# Editing an antibody Fv against a nuclear transport factor 2 family protein

The target is a nuclear transport factor 2 family protein from Alphaproteobacteria.

Target sequence: MTTPAIVSAVIAAVNGGNLPGFLDLFDTMGVVDDWGSVYRGHEAIRAWSDRELIGVAANFTLKDAQQHGDTAWMRVQVGGNGFTGPSRFAFAMHDGRIVRMTITAD

Starting Fv, with heavy chain (HC) and light chain (LC) each numbered sequentially: VH: DVKLQESGGGLVQPGGSLKLSCAASGFTFSNEAMSWVRQTPEKRLEWVAYINAEGTEIYYPDTVKGRFTISRDNAKNTLYLQMNSLKEDTAMYYCARGLPRGFRGPALDVWGAGTTVTVSS VL: DIQMTQSPSSLSASLGGKVTITCKASQDISKYLAWYQHKPGKGPRLLIHYASNLAPGIPSRFSGSGSGRDYSFSISNLEPEDIATYYCLQSKPNLTFGGGTKLEIK

Computed backbone of the complex, before any changes:
Amino acid sequence: MTTPAIVSAVIAAVNGGNLPGFLDLFDTMGVVDDWGSVYRGHEAIRAWSDRELIGVAANFTLKDAQQHGDTAWMRVQVGGNGFTGPSRFAFAMHDGRIVRMTITAD
Amino acid sequence: DVKLQESGGGLVQPGGSLKLSCAASGFTFSNEAMSWVRQTPEKRLEWVAYINAEGTEIYYPDTVKGRFTISRDNAKNTLYLQMNSLKEDTAMYYCARGLPRGFRGPALDVWGAGTTVTVSS
Amino acid sequence: DIQMTQSPSSLSASLGGKVTITCKASQDISKYLAWYQHKPGKGPRLLIHYASNLAPGIPSRFSGSGSGRDYSFSISNLEPEDIATYYCLQSKPNLTFGGGTKLEIK
């Protein structure tokens, strides 16, 4: 399958532990929406990532992904020292940057 | 100290209305999804409303849809439940915070002590 | 709508003993299940989330397991403070509680 560029970039940043690279994928007012709790802007996203994602050495294994215009989604198996299990990410983008990343059940 | 405090319960006639409030402190309320849950006299717990942090996603079960309205004022750190057309709604009403644990869904990790609503003629 | 069948509705056990409570979902809930303790005059207390993860500050004598539709919750080394009613909650996607289990210690 052809993986959307944003999906590949997110997985590379997360799996490489590259927090600055991960944050740079987001618009400056971009949002992480983790089951309805929101973290707006790079400082809030950094704090969330320290607790739940890069700070716990999360590792994504891609199951499936698609892009439809300025939206994309991925299904991943999450591993690492934090949450372990399947997850689904949706990306709303503007000019190639994430304005909202939404995490739900797979 | 994370705390939720409900208020506004009381005795109301069938067909009447009541508005509950939930004051939040000790955390960034505007970042958190919130729910209302009630405990019936039979000791069953029933979810009755959900609102995301921004107030843009709102859900109700069919039992209260069209009669109950959840809302929030993030500047005042307060959650609300407007209840109209009351009938089989006698219960202890709790507000609860849905704190995600990185991809795991709402866990409703902090609850208030509740406020009692009694619908009787 | 997902229905949750919690068993038993009540039980009695001795101090230092072990009890097990089960919840069965009407369809797969993919481990989106939590367990709560509820005492009169207080709000419910989260014990377990994502089927098996202990909430912060919860002692390891509480445990949970399960997948798919079938979930179990156990308390070992029962103490007097464990007298309470226990509930499961599924969150995929709506919120549905089990009917509750009243635990007494004799």

All structures and binding outcomes here are computed predictions, not measurements.

## Candidate 1: HC N52S + G98T

Relative to the template (the best design so far, here the starting Fv), HC N52S + G98T seems to leave predicted complex formation unaffected. In CDR-H2, HC N52 grazes target G36, whereas serine makes no lasting contact. In CDR-H3, the new threonine brushes target W35 and S37. HC A53 also loses its backbone hydrogen bond to target G36, so small gains and losses may cancel. Neither edit is kept.

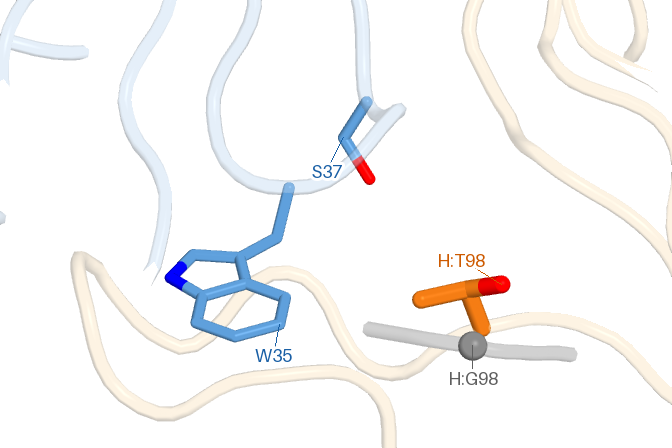
HC G98T is shown near target W35 and S37, with the old side chain gray, the new one orange and target residues blue. Dashes in these pictures mark polar contacts in a single prediction; the text follows the consensus of the predictions, so the two can differ.

## Candidate 2: HC S30D + A53F

Calculations indicate that HC S30D + A53F disfavors complex formation. In the template, HC S30 of CDR-H1 skims target V38, while HC A53 of CDR-H2 rests against it and shares a backbone hydrogen bond with target G36. The candidate has no reliable pose. A phenyl ring may be too bulky where backbones meet, but the aspartate could also contribute. The template stands.

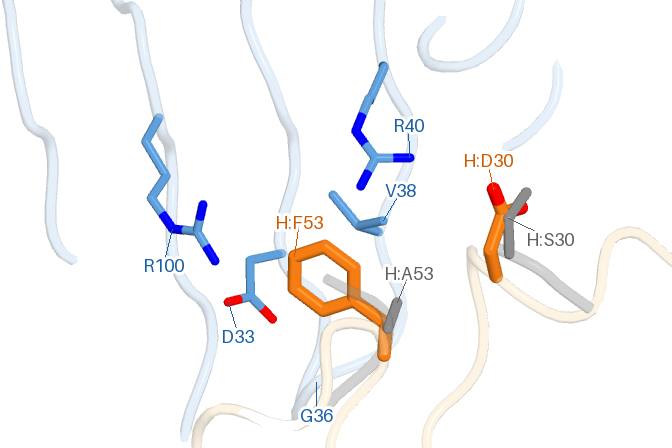
HC S30D + A53F is shown with target D33, G36, V38, R40 and R100.

## Candidate 3: HC R104Y + P106R

Note that HC R104Y + P106R improves predicted affinity. Both CDR-H3 positions keep their partners, HC 104 against target F83 and HC 106 against target W35, and HC F103 gains contact with target L53. Tyrosine can pair ring with ring, and arginine can lay its charged group over tryptophan. Either could explain the gain, as could freeing the loop from proline. Both edits enter the template.

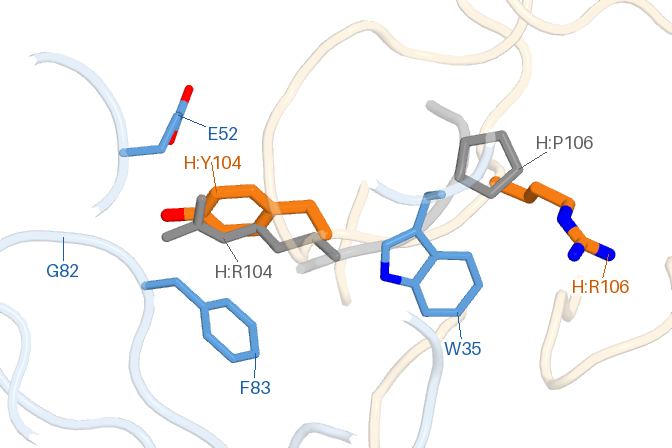
HC R104Y + P106R is shown with target W35, E52, G82 and F83.

## Candidate 4: HC G105L

Grafting HC G105L onto the template greatly loosens its predicted grip. HC G105 lies in CDR-H3, just grazing target W35, and the leucine variant cannot be placed with confidence. Glycine needs little room and allows unusual backbone angles, and the loop may depend on either property. The edit is dropped.

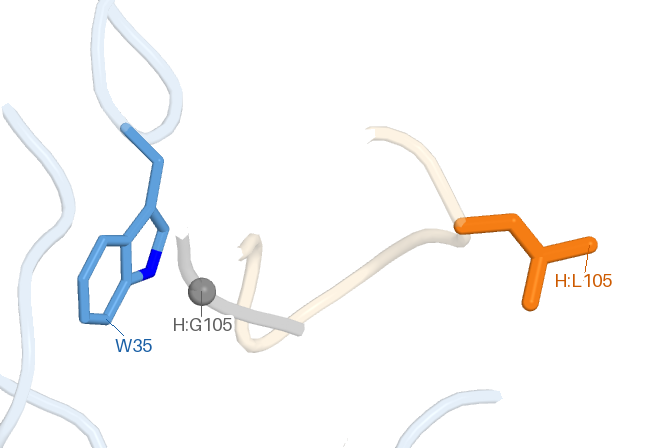
HC G105L is laid onto the template's pose beside target W35.

## Candidate 5: HC Y104H + G105D

Relative to the template, HC Y104H + G105D is predicted to strongly disfavor complex formation. No trustworthy pose emerges, so the new contacts are unknown. Histidine offers target F83 a smaller, more polar ring, and aspartate puts a charge where glycine approaches target W35. Losing glycine may be enough, as candidate 4 suggests, but the effects cannot be separated. Neither edit is kept.

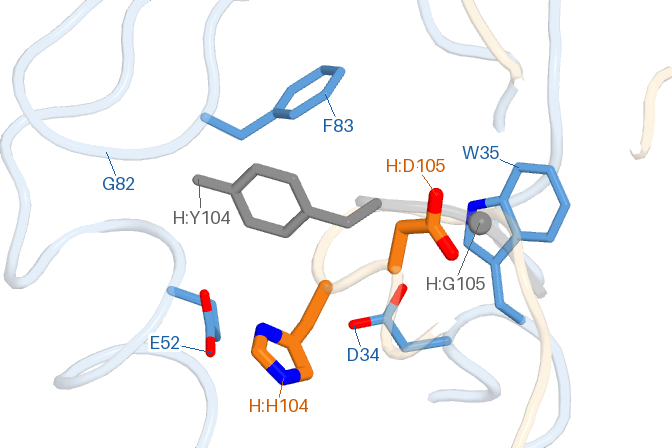
HC Y104H + G105D is laid onto the template's pose near target W35, E52 and F83.

## Candidate 6: HC G105Y

Calculations indicate that HC G105Y strongly disfavors complex formation. Glycine's light touch on target W35 disappears, and tyrosine finds no stable partner. Meanwhile HC F103 trades contact with target E52 for target V78, suggesting that a side chain at HC 105 shifts the neighboring loop residues. Glycine stays.

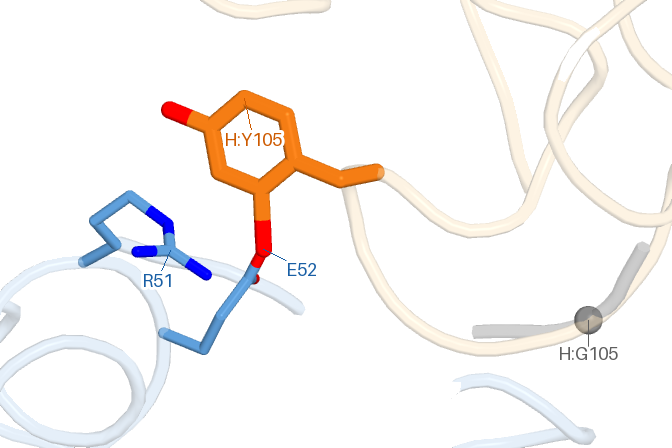
HC G105Y is shown near target R51 and E52, with the old binder laid onto the new pose.

## Candidate 7: LC Y32F

Note that LC Y32F sharply weakens predicted affinity. This CDR-L1 tyrosine lies against target W35 and A105, while the phenylalanine variant yields no dependable pose. Only a hydroxyl is removed, and it has no evident hydrogen bond to the target, so the contacts do not explain the loss. Tyrosine stays.

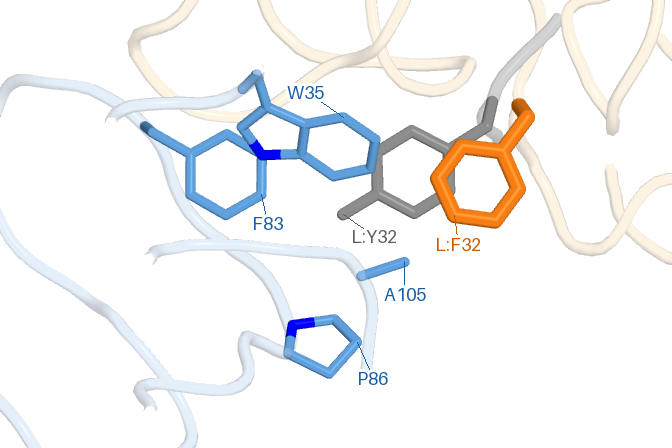
LC Y32F is shown with target W35, F83, P86 and A105.

## Candidate 8: HC A33L + G105S

Grafting HC A33L + G105S onto the template greatly loosens its modelled grip. In CDR-H1, leucine keeps alanine's contact with target G36 and adds a backbone hydrogen bond to target S37. Serine brushes target E52 instead of W35.

Target W35 loses HC R106 and LC Y32 but gains HC R101. HC F103 reaches target V78 and loses its backbone hydrogen bond to target D34, while HC R106 nears the like-charged target R51. This rearrangement fits a need for glycine at HC 105, though leucine may share the blame. Both edits are dropped.

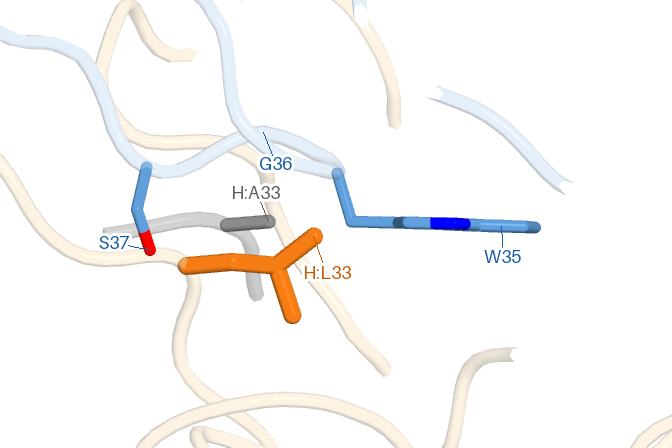
HC A33L is shown with target W35, G36 and S37.

## Candidate 9: HC G102I + LC K92S

Relative to the template, HC G102I + LC K92S seems to disfavor the modelled complex. In CDR-H3, glycine's backbone hydrogen bond to target D34 gives way to isoleucine contacts with target F83 and A105. In CDR-L3, serine loses lysine's contact with target A105. LC Y50 gains target G85, but HC F103 leaves target E52. The new packing apparently fails to repay the losses, and the template stands.

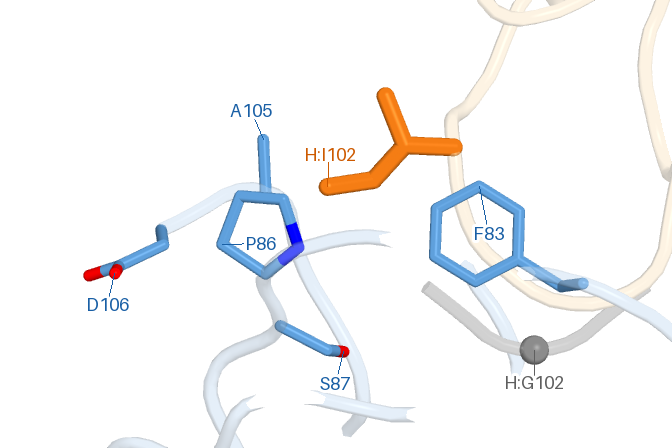
HC G102I is shown near target F83, P86 and A105, with the old binder laid onto the new pose.

## Candidate 10: HC G102M + LC Y50N

Calculations indicate that HC G102M + LC Y50N disfavors complex formation. Methionine keeps the backbone hydrogen bond to target D34, adds one to E52, and nestles among these two and target W48, L53 and I103. In CDR-L2, asparagine still meets target F83. HC F103 gains target V78, and LC Y32 gains target F83 and a hydrogen bond to the target P86 backbone.

These richer contacts do not explain the decline. Loop strain or the missing aromatic ring might, and neither edit is kept.

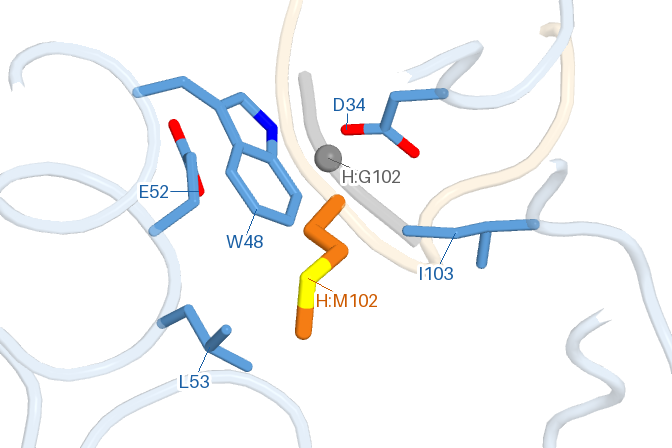
HC G102M is shown with target D34, W48, E52, L53 and I103.

## Candidate 11: HC R106W

Note that HC R106W weakens predicted affinity. Tryptophan lies against target W35 as arginine does, but HC E54 loses its packing with target V38, and HC F103 with target W48. The rigid ring may disturb how the binder sits, whereas a flexible arginine can adapt. Arginine stays.

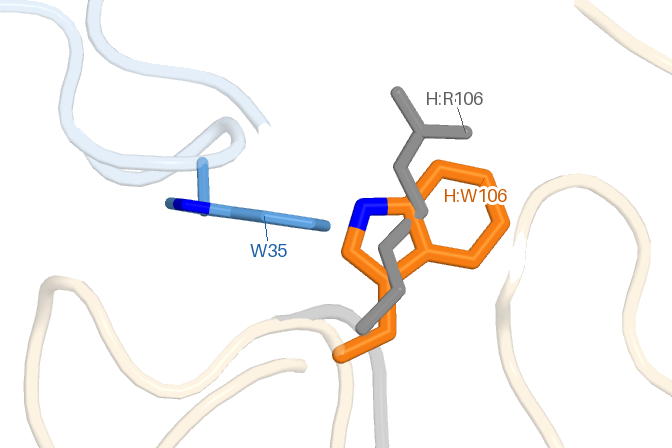
HC R106W is shown beside target W35.

## Candidate 12: HC E32L + G102Y

Grafting HC E32L + G102Y onto the template greatly loosens its predicted grip. In CDR-H1, glutamate's hydrogen bond to target S37 becomes a faint leucine contact with target S37 and Y39. Tyrosine packs among target D34, Y39, W48 and E52 and hydrogen-bonds to Y39, but lacks glycine's backbone bond to D34. HC A33 also parts from target G36. Lost hydrogen bonds or crowding could be responsible, and this pair alone cannot tell which. The template stands.

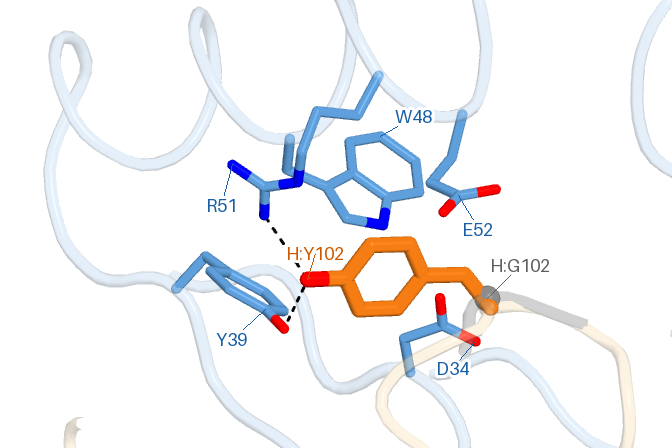
HC G102Y is shown with target D34, Y39, W48, R51 and E52.

## Candidate 13: HC E54K + R106N

Relative to the template, HC E54K + R106N is expected to strongly disfavor complex formation. HC E54 of CDR-H2 normally rests on target V38 and forms salt bridges with target R40 and R100, which would probably repel lysine. Asparagine also offers target W35 less surface than arginine. With no credible pose, both explanations remain inferences. The edits are dropped.

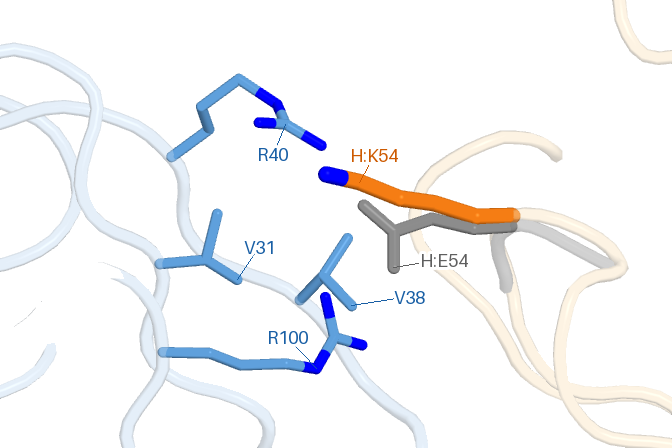
HC E54K is laid onto the template's pose near target V38, R40 and R100.

## Candidate 14: LC Y50L

Calculations indicate that LC Y50L strongly disfavors complex formation. Leucine still touches target F83, but the heavy chain's contacts shift. HC N31 gains packing with target V38 and a hydrogen bond to R40, and HC Y50 bonds to the target W35 backbone. HC E54 loses target V38, and HC F103 loses target E52. An aromatic ring at LC 50 may help seat the Fv, which also fits candidate 10. Tyrosine stays.

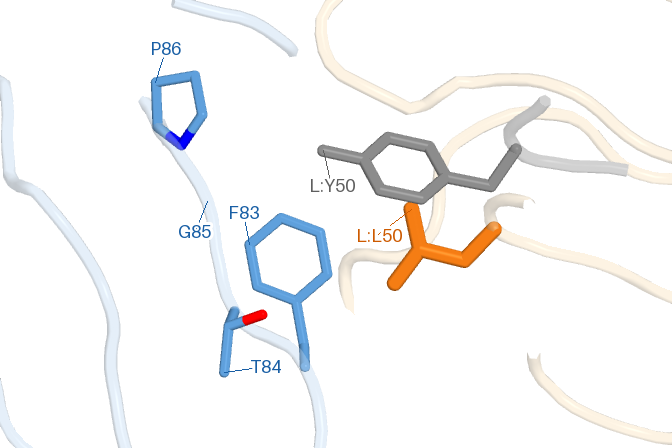
LC Y50L is shown with target F83, T84, G85 and P86.

## Candidate 15: HC E32L

Note that HC E32L improves predicted affinity. The hydrogen bond to target S37 disappears and leucine only skims target S37 and Y39, so contacts alone do not explain the gain. Perhaps removing water from a charged glutamate costs more than its hydrogen bond returns. The result also points to HC G102Y as the harmful edit in candidate 12. HC E32L joins the template.

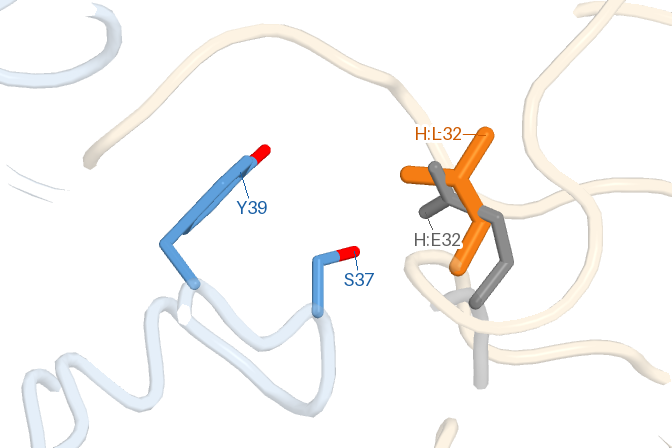
HC E32L is shown with target S37 and Y39.

## Candidate 16: HC G102I

Grafting HC G102I onto the template greatly loosens its computed grip. In this template, glycine makes a backbone hydrogen bond to target E52. Isoleucine bonds to target D34 instead and presses against it and target W48, E52 and I103, while HC F103 loses target W48 and E52. A large side chain here may distort the loop or compete with its neighbor. Glycine stays.

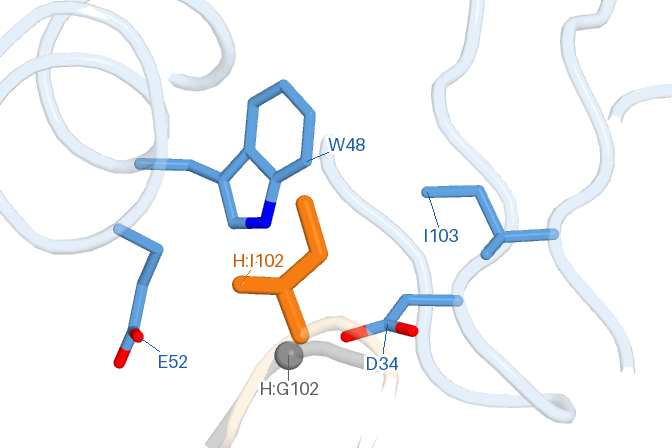
HC G102I is shown with target D34, W48, E52 and I103.

## Candidate 17: LC A51T

Relative to the template, LC A51T seems to leave predicted complex formation unaffected. Neither residue at this CDR-L2 position makes a lasting target contact, which probably explains the tolerance. HC G102 gains a backbone hydrogen bond to target D34 without clear benefit. The edit is not kept.

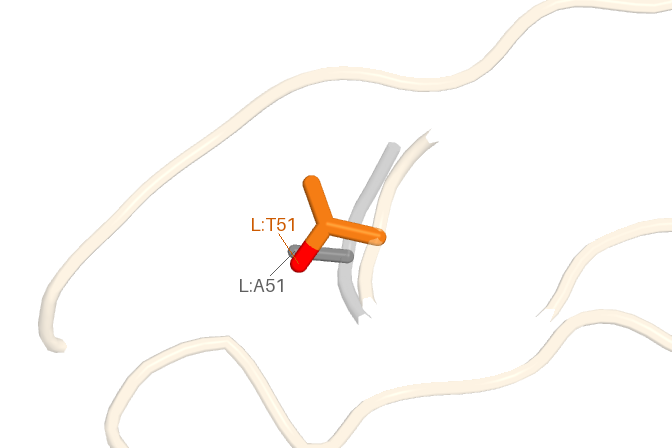
LC A51T is shown with no target residue near enough to draw.

## The overall best: HC E32L + R104Y + P106R

Candidate 15 is the best design. Its predicted binding is far better than that of the starting Fv, and its interface is modelled with moderate confidence.

Final sequence: VH: DVKLQESGGGLVQPGGSLKLSCAASGFTFSNLAMSWVRQTPEKRLEWVAYINAEGTEIYYPDTVKGRFTISRDNAKNTLYLQMNSLKEDTAMYYCARGLPRGFYGRALDVWGAGTTVTVSS VL: DIQMTQSPSSLSASLGGKVTITCKASQDISKYLAWYQHKPGKGPRLLIHYASNLAPGIPSRFSGSGSGRDYSFSISNLEPEDIATYYCLQSKPNLTFGGGTKLEIK

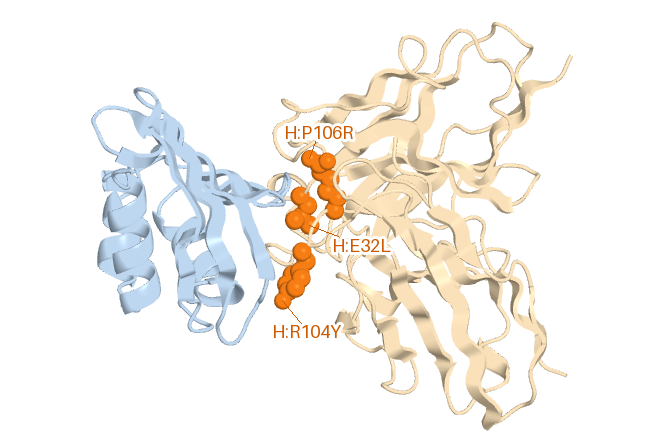
The whole complex is shown with the target pale blue, the binder pale orange and the side chains of HC E32L + R104Y + P106R as orange spheres.

## What this target wants from a binder

The predictions favor an interface centered on CDR-H3. HC F103, itself never edited, packs among target W48, E52, L53, F83, F89 and I103 and makes backbone hydrogen bonds to target D34 and W35. Nearby, HC R101 forms a salt bridge with target E52. Glycine is favored at HC 102 and HC 105, where every candidate carrying a replacement fares worse, even when it adds contacts.

Around the target's rings, the favored arrangement places tyrosines at HC 104 and LC 50 against target F83, and HC R106 and LC Y32 against target W35. LC Y32 and K92 also cover target A105. The benefit of HC Y104 and R106 over the starting residues is seen only as a pair.

Along target G36 to V38, the models favor backbone hydrogen bonds from HC N31 and a small HC A53, with leucine preferred to glutamate at HC 32. An acidic HC 54 complements target R40 and R100.

The predictions argue against filling the two glycine positions, trimming LC Y32 or Y50, and placing tryptophan at HC 106. Less certainly, since the evidence comes from paired edits, they also discourage bulk at HC 53 and positive charge at HC 54.